Side-chain replacements in a nanobody modelled against UPF0102 protein ENF21_03870

The binder covers a stretch of β-strand and the neighbouring helices and loops of the Bacteroidota UPF0102 protein ENF21_03870, a surface that mixes nonpolar and charged side chains. All structures and binding effects described here are computed, and none is measured.

Target sequence, possibly one domain of the protein: MAGSGKHDNKKSTEAGRYGEELAATHLCNKGYRILERNWHDRHREIDIIAVKGDTLVFVEVKTRRSDSPELPFESITPRKQRLLVEAAHCYIEKTGIDLKARFDVISVICHPNRNEIDHIEDAIYPDILS

Starting nanobody: QVQLQESGGGLVQAGGSLRLSCAASGSIGLPLYMGWYRQAPGKQRELVAHSGNLGGAYYADSVKGRFTISRDNAKNTVYLQMNSLKPEDTAVYYCNAMVYGPGKSTGDYWGQGTQVTVSS

The predicted pose of the binder on its target:
């Protein structure tokens, strides 16, 4: 009787992919250049890696439908924040990029006829996570 | 001095394919991203595609599914495979690379452009 989670994951995956497309478009419209999408290294994942000016930006995208009973959005857990920072360090080591890093969250709420995008710059401070 | 050299443009019939190449030379290290823009007469220059140095890519909606960007980091070269070309793709295509130096602001470099003409 535990099959409902897989059905919900399928719906969330489609909404998640759509939300990431909206986030990528939002970033490009704001002058960001997308370097990577869905970057991973084993268990380390980053939804979007972008650059604007001399700042390297690692973006977590959170997508919800407006009619989801499991709203509201919540802060990224300390564990998820650590994983994101570790993934960013791995990416920087791999590429040798020497730019200031910034960690952003883009929250996407999908309504039937419109979408809400909330871009929170500098949402995660690596020093706080150590 | 960084220089970008495009090649592979030309005249092609609608539905055809072209492959653009752009090699970066000079004291550049590994560009943060490389990509392609295009400009049709009387229009603003628009992004076509760009790629980070690990092969991630972003495409404009007008070219998704038809164009593919790729990079050869050992040669500091970026490619654009253009399939299913339409007359609306007719433009000058410009190579772009973002290079940064120690202790300096980052900077974009541009090629001279290569003409792509798609005939009906």
């Amino acid at each position: 009787m535990a099959g409902s989670g897989k059905h919900d994951n399928k719906k969330s995956t489609e909404a998640g992919r759509y939300g990431e497309e909206l986030a990528a478009t939002h970033l490009c419209n704001k002058g960001y250049r997308i370097l990577e999408r869905n970057w991973h290294d084993r268990h380390r994942e980053i939804d979007i890696i972008a650059v604007k000016g001399d700042t390297l930006v690692f973006v977590e995208v959170k997508t919800r439908r407006s009619d989801s009973p499991e709203l509201p959005f919540e802060s990224i857990t300390p564990r998820k924040q650590r994983l994101l920072v570790e993934a960013a360090h791995c990416y920087i080591e791999k590429t040798g990029i020497d730019l200031k890093a910034r960690f952003d969250v883009i929250s996407v709420i999908c309504h039937p006829n419109r979408n809400e995008i909330d871009h929170i710059e500098d949402a995660i401070y690596p020093d706080i996570l150590s | 001095q960084v220089q970008l050299q495009e090649s592979g443009g030309g005249l092609v019939q609608a539905g055809g394919s072209l492959r653009l190449s752009c090699a970066a030379s000079g004291s550049i290290g590994l560009p943060l991203y490389m990509g392609w823009y295009r400009q049709a007469p009387g229009k603003q220059r628009e992004l076509v595609a760009h790629s980070g140095n690990l092969g991630g890519a972003y495409y404009a909606d007008s070219v998704k599914g038809r164009f593919t960007i790729s990079r050869d980091n050992a040669k500091n070269t970026v490619y654009l495979q253009m399939n299913s070309l339409k007359p609306e793709d007719t433009a000058v295509y410009y190579c772009n690379a973002m290079v940064y130096g120690p202790g300096k602001s980052t900077g974009d470099y541009w090629g001279q452009g290569t003409q792509v003409t798609v005939s009906s």

Numbering runs sequentially along each chain and follows no antibody scheme. Every replacement is in the binder, and each mutant is compared with the parent, the best design up to that point.

With leucine 30 to proline in CDR1 and asparagine 53 to leucine in CDR2, the binder's hold is predicted to tighten. Asn53 only grazes the target, whereas Leu53 rests against target Thr95, plausibly burying more nonpolar surface. Position 30 makes no lasting contact in either form, though proline could stiffen the loop. This mutant becomes the parent.

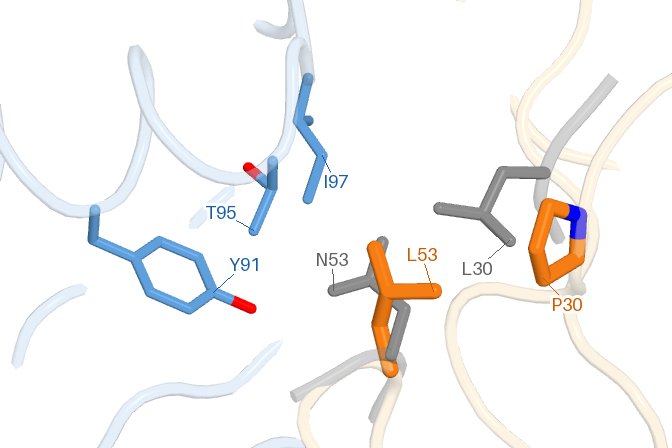
Asparagine 53 to leucine and leucine 30 to proline near target Tyr91, Thr95 and Ile97, with old side chains gray, new ones orange and target residues blue. In every panel, a dashed line is a polar contact in that particular model; some don't hold up in repeat predictions, and the text doesn't count them.

The computed call for tyrosine 33 to arginine in CDR1 with methionine 98 to leucine in CDR3 is a large loss. In the parent, Tyr33 lies against target Arg33, Ile34 and Leu35, and Met98 against target Arg33 and Val51. The mutant cannot be placed reliably, so its contacts offer no explanation. The parent stays.

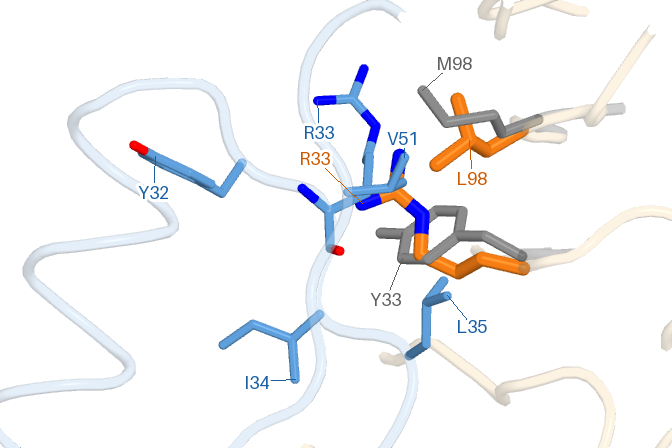
Tyrosine 33 to arginine and methionine 98 to leucine, overlaid on the parent's pose, with target Arg33, Ile34, Leu35 and Val51.

For leucine 53 to valine with aspartate 108 to glycine in CDR3, the modelled verdict is a large loss. No dependable pose emerges. Glycine cannot keep the salt bridge from Asp108 to target Arg33, and the shorter valine may fall short of target Thr95. Either could matter, and neither is kept.

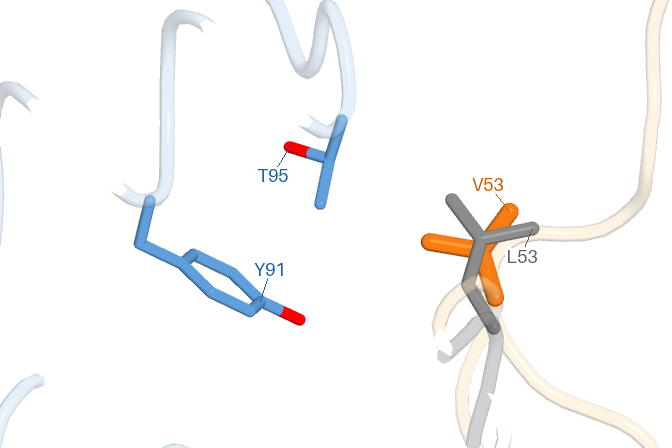
Leucine 53 to valine beside target Tyr91 and Thr95.

The mutant carrying leucine 54 to phenylalanine in CDR2 and threonine 106 to isoleucine in CDR3 shows enhanced predicted binding. Phe54 keeps the backbone hydrogen bond to target Glu36 and the packing on Trp39, Tyr91 and Thr95, while extending over Glu36 and Lys94. Ile106 gives up hydrogen bonds to target Gly53 and Asp54, stays against Leu99 and adds Val51. Both changes seem to suit their nonpolar surroundings. Binder Leu53 meanwhile leaves target Thr95 and bonds through its backbone to Glu36. This is the new parent.

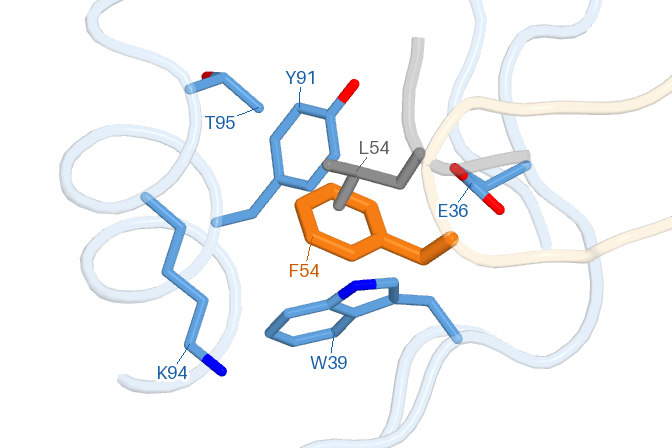
Leucine 54 to phenylalanine among target Glu36, Trp39, Tyr91, Lys94 and Thr95.

Given glycine 52 to histidine in CDR2 and tyrosine 100 to valine in CDR3, the hold is expected to loosen. His52 gains contact with target Ile34 and Leu35, including a hydrogen bond to the Leu35 backbone. Val100, however, hardly reaches the target loop from Gly96 to Leu99, which Tyr100 covers while bonding to the Asp98 backbone. That lost coverage is the likelier cost, and the parent is retained.

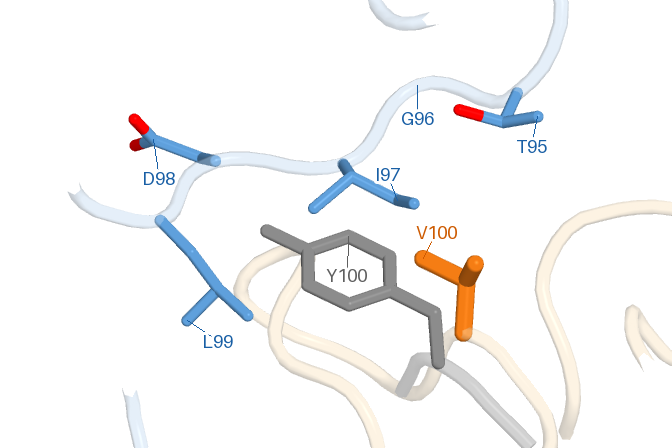
Tyrosine 100 to valine beside target Thr95 through Leu99.

The prediction for leucine 32 to serine in CDR1 with glycine 52 to asparagine is a large loss. The parent's Leu32 nestles against target Leu35, Thr95 and Ile97, while Gly52 merely brushes the strand. A small, polar serine would probably leave that patch unfilled, but the mutant's placement is too uncertain to tell. It is set aside.

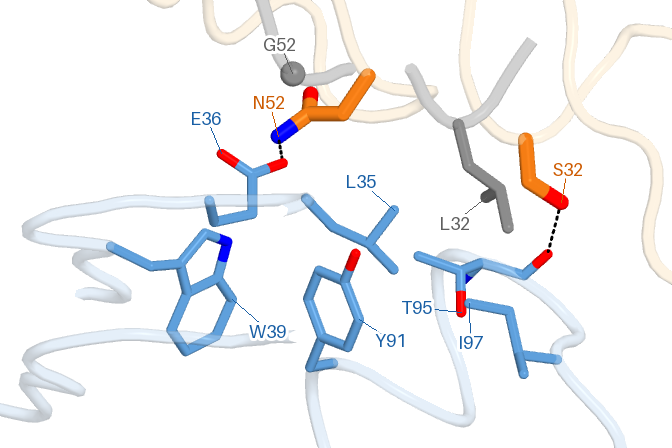
Leucine 32 to serine and glycine 52 to asparagine near target Leu35, Glu36, Thr95 and Ile97.

For phenylalanine 54 to tyrosine with tyrosine 58 to threonine, both in CDR2, the computed verdict is a loss. Tyr54 keeps the contacts of Phe54 except target Lys94, and its hydroxyl may be costly to bury. Position 58 touches the target only lightly in either form. These small differences do not clearly explain the result, and the parent stands.

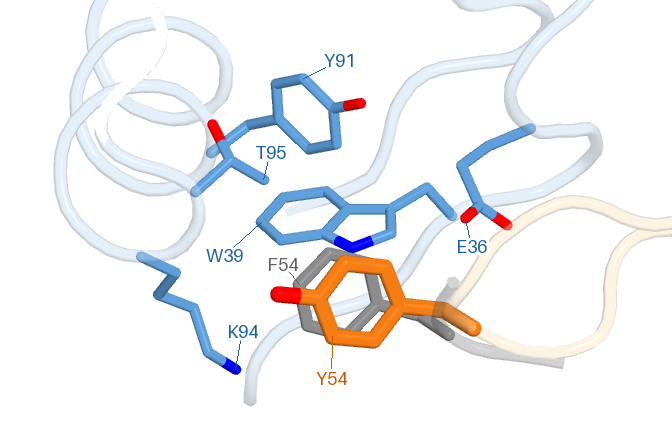
Phenylalanine 54 to tyrosine among target Glu36, Trp39, Tyr91, Lys94 and Thr95.

The mutant with leucine 32 to arginine and tyrosine 33 to phenylalanine shows greatly diminished predicted binding. Phe33 preserves the packing on target Arg33 and Leu35. Arg32 loses target Thr95 and Ile97 and only skims Leu35, suggesting that a charge fits this patch poorly. Binder Lys104 also loses its salt bridge to target Asp98. Neither replacement is adopted.

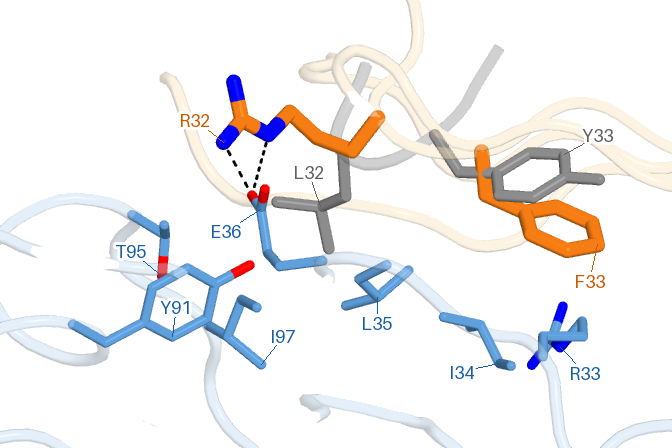
Leucine 32 to arginine and tyrosine 33 to phenylalanine near target Arg33, Leu35, Thr95 and Ile97.

When phenylalanine 54 to methionine accompanies asparagine 96 to tryptophan in CDR3, the modelled hold loosens. Met54 retains most neighbours of the ring but loses both the packing and the backbone hydrogen bond at target Glu36. Trp96 scarcely meets target Arg33, to which Asn96 is hydrogen-bonded. The whole binder shifts, which obscures the cause. The parent is unchanged.

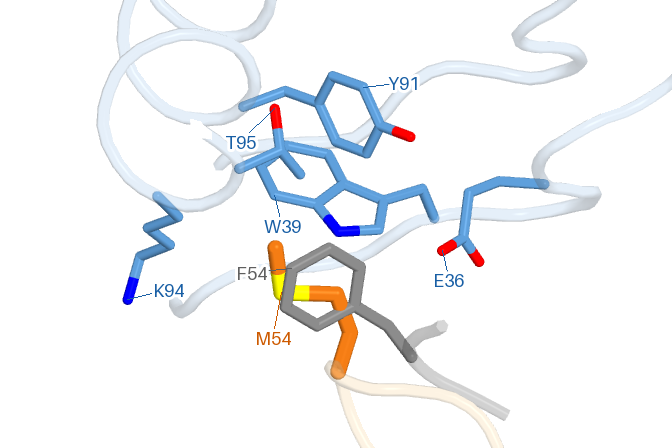
Phenylalanine 54 to methionine among target Glu36, Trp39, Tyr91, Lys94 and Thr95.

The computed call for glycine 52 to phenylalanine with tyrosine 58 to aspartate is a gain. Where glycine has no side chain, Phe52 spreads across target Ile34, Leu35, Glu36 and Arg37. Asp58 turns a glancing contact with target Arg37 into a salt bridge. Together these apparently outweigh the like charge of target Glu21 near Asp58 and a few contacts lost elsewhere. Both pass into the new parent.

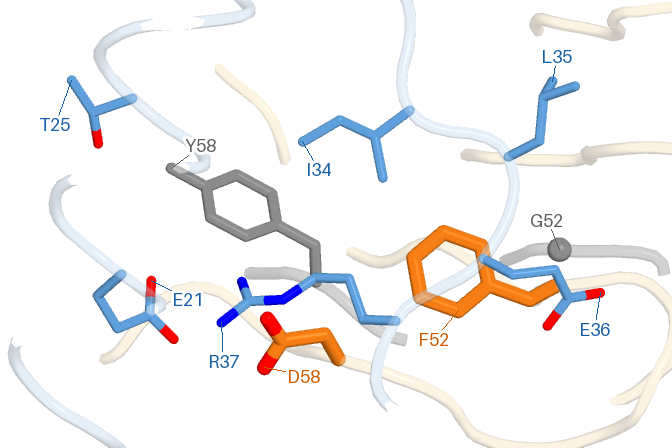
Glycine 52 to phenylalanine and tyrosine 58 to aspartate with target Glu21 and Ile34 through Arg37.

For phenylalanine 52 to arginine with asparagine 96 to arginine, the predicted verdict is a large loss. The mutant finds no credible pose. It removes the ring from the strand and the asparagine bonded to target Arg33, and the new positive charges could be repelled by target Arg37 and Arg33. The parent remains.

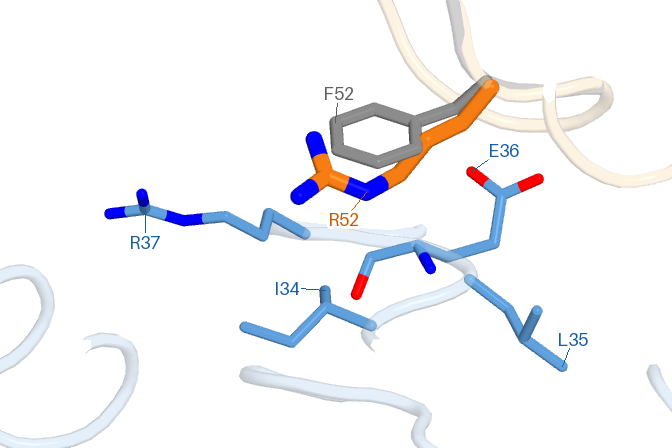
Phenylalanine 52 to arginine, overlaid on the parent's pose, with target Ile34 through Arg37.

The mutant combining phenylalanine 54 to tyrosine and asparagine 96 to arginine shows sharply diminished computed binding. Again no pose can be trusted. Tyr54 allows one in an earlier mutant, whereas neither Arg96 mutant has one, so suspicion falls on an arginine facing target Arg33, although it is never tested alone. The pair is dropped.

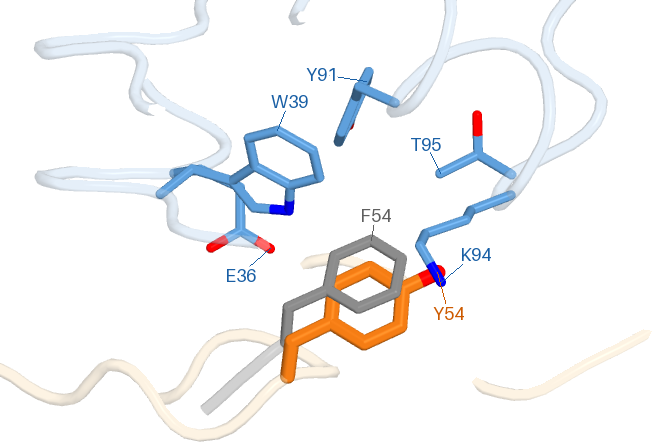
Phenylalanine 54 to tyrosine, overlaid on the parent's pose, with target Glu36, Trp39, Tyr91, Lys94 and Thr95.

With leucine 32 to tyrosine and phenylalanine 52 to aspartate, the hold is expected to loosen greatly. The binder's position becomes uncertain. Tyrosine may crowd the patch at target Leu35 and Ile97, while aspartate exchanges a broad nonpolar face for a charge near target Glu36. The parent is kept.

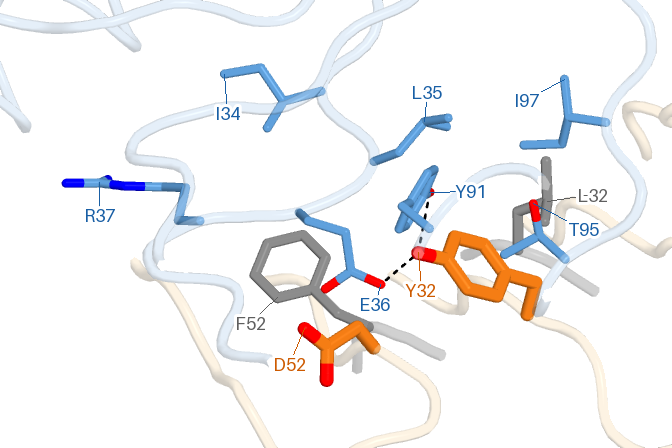
Leucine 32 to tyrosine and phenylalanine 52 to aspartate near target Ile34 through Arg37, Thr95 and Ile97.

The modelled call for tyrosine 33 to arginine with methionine 98 to isoleucine is a gain. Tyr33 has only slight contact in this parent, whereas binder Arg33 donates a hydrogen bond to the target Ile34 backbone. Ile98 packs against target Arg33 and Leu35 as methionine does, and binder Asn96 loses its hydrogen bond. The same arginine features in an earlier large predicted loss, so its effect seems to depend on the residue at 98, the changed parent, or both. This mutant becomes the parent.

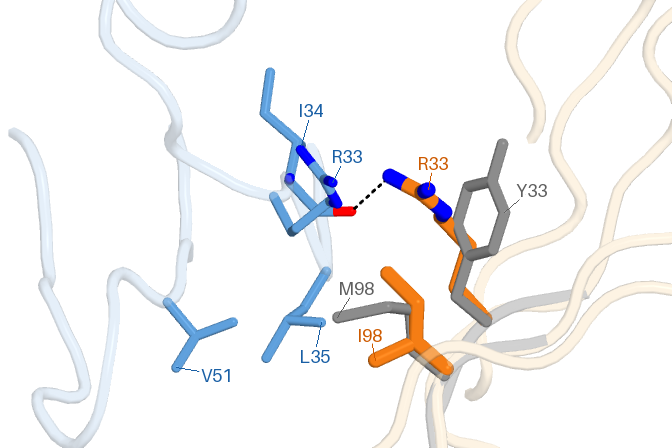
Methionine 98 to isoleucine and tyrosine 33 to arginine with target Arg33, Ile34, Leu35 and Val51.

For leucine 32 to tyrosine with isoleucine 98 to phenylalanine, the computed verdict is a large loss. Both original side chains rest on target Leu35, and two rings may be too bulky there, though no reliable pose is available to confirm this. The parent stands.

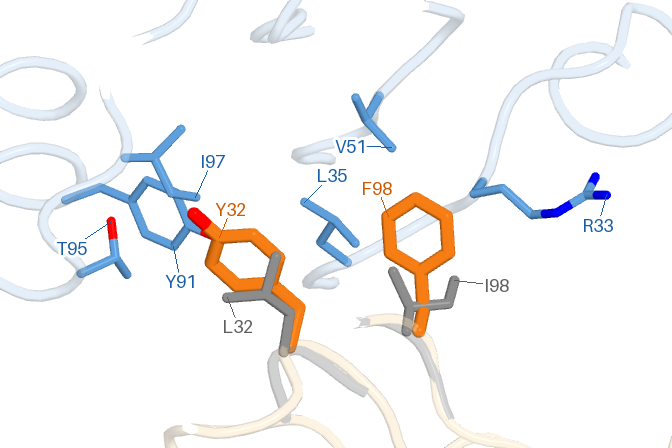
Leucine 32 to tyrosine and isoleucine 98 to phenylalanine, overlaid on the parent's pose, with target Arg33, Leu35, Val51 and Ile97.

The best design overall carries Pro30, Arg33, Phe52, Leu53, Phe54, Asp58, Ile98 and Ile106. It is predicted to bind far better than the starting nanobody, with a confidently modelled interface.

Final sequence: QVQLQESGGGLVQAGGSLRLSCAASGSIGPPLRMGWYRQAPGKQRELVAHSFLFGGADYADSVKGRFTISRDNAKNTVYLQMNSLKPEDTAVYYCNAIVYGPGKSIGDYWGQGTQVTVSS

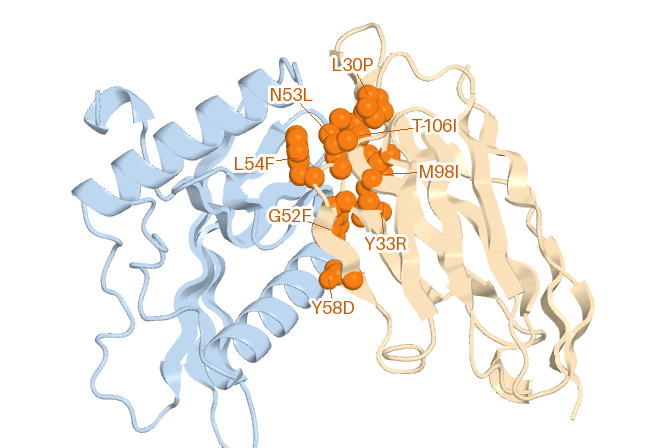
The final complex, with the target pale blue, the binder pale orange and side chains that differ from the start as orange spheres.

Because replacements come in pairs, preferences at single positions are inferences. The predictions favor nonpolar coverage of the target's strand and adjoining surface: phenylalanine at binder position 52 across Ile34 to Arg37, and phenylalanine at 54 against Trp39, Tyr91, Lys94 and Thr95. They favor medium-sized aliphatic side chains at binder 32, 98 and 106, over target Leu35, Ile97, Val51 and Leu99, and tyrosine at 100 along the target loop around Asp98.

Polar contacts complete the favored interface. Binder Asp58, Asp108 and Lys104 pair with target Arg37, Arg33 and Asp98, respectively. Binder Arg33 bonds to the target Ile34 backbone, and the backbone at binder 53 and 54 bonds to target Glu36. The predictions disfavor mutants with serine, arginine or tyrosine at binder 32, a charge at 52, tyrosine or methionine at 54, arginine or tryptophan at 96, leucine or phenylalanine at 98, valine at 53 or 100, or glycine at 108.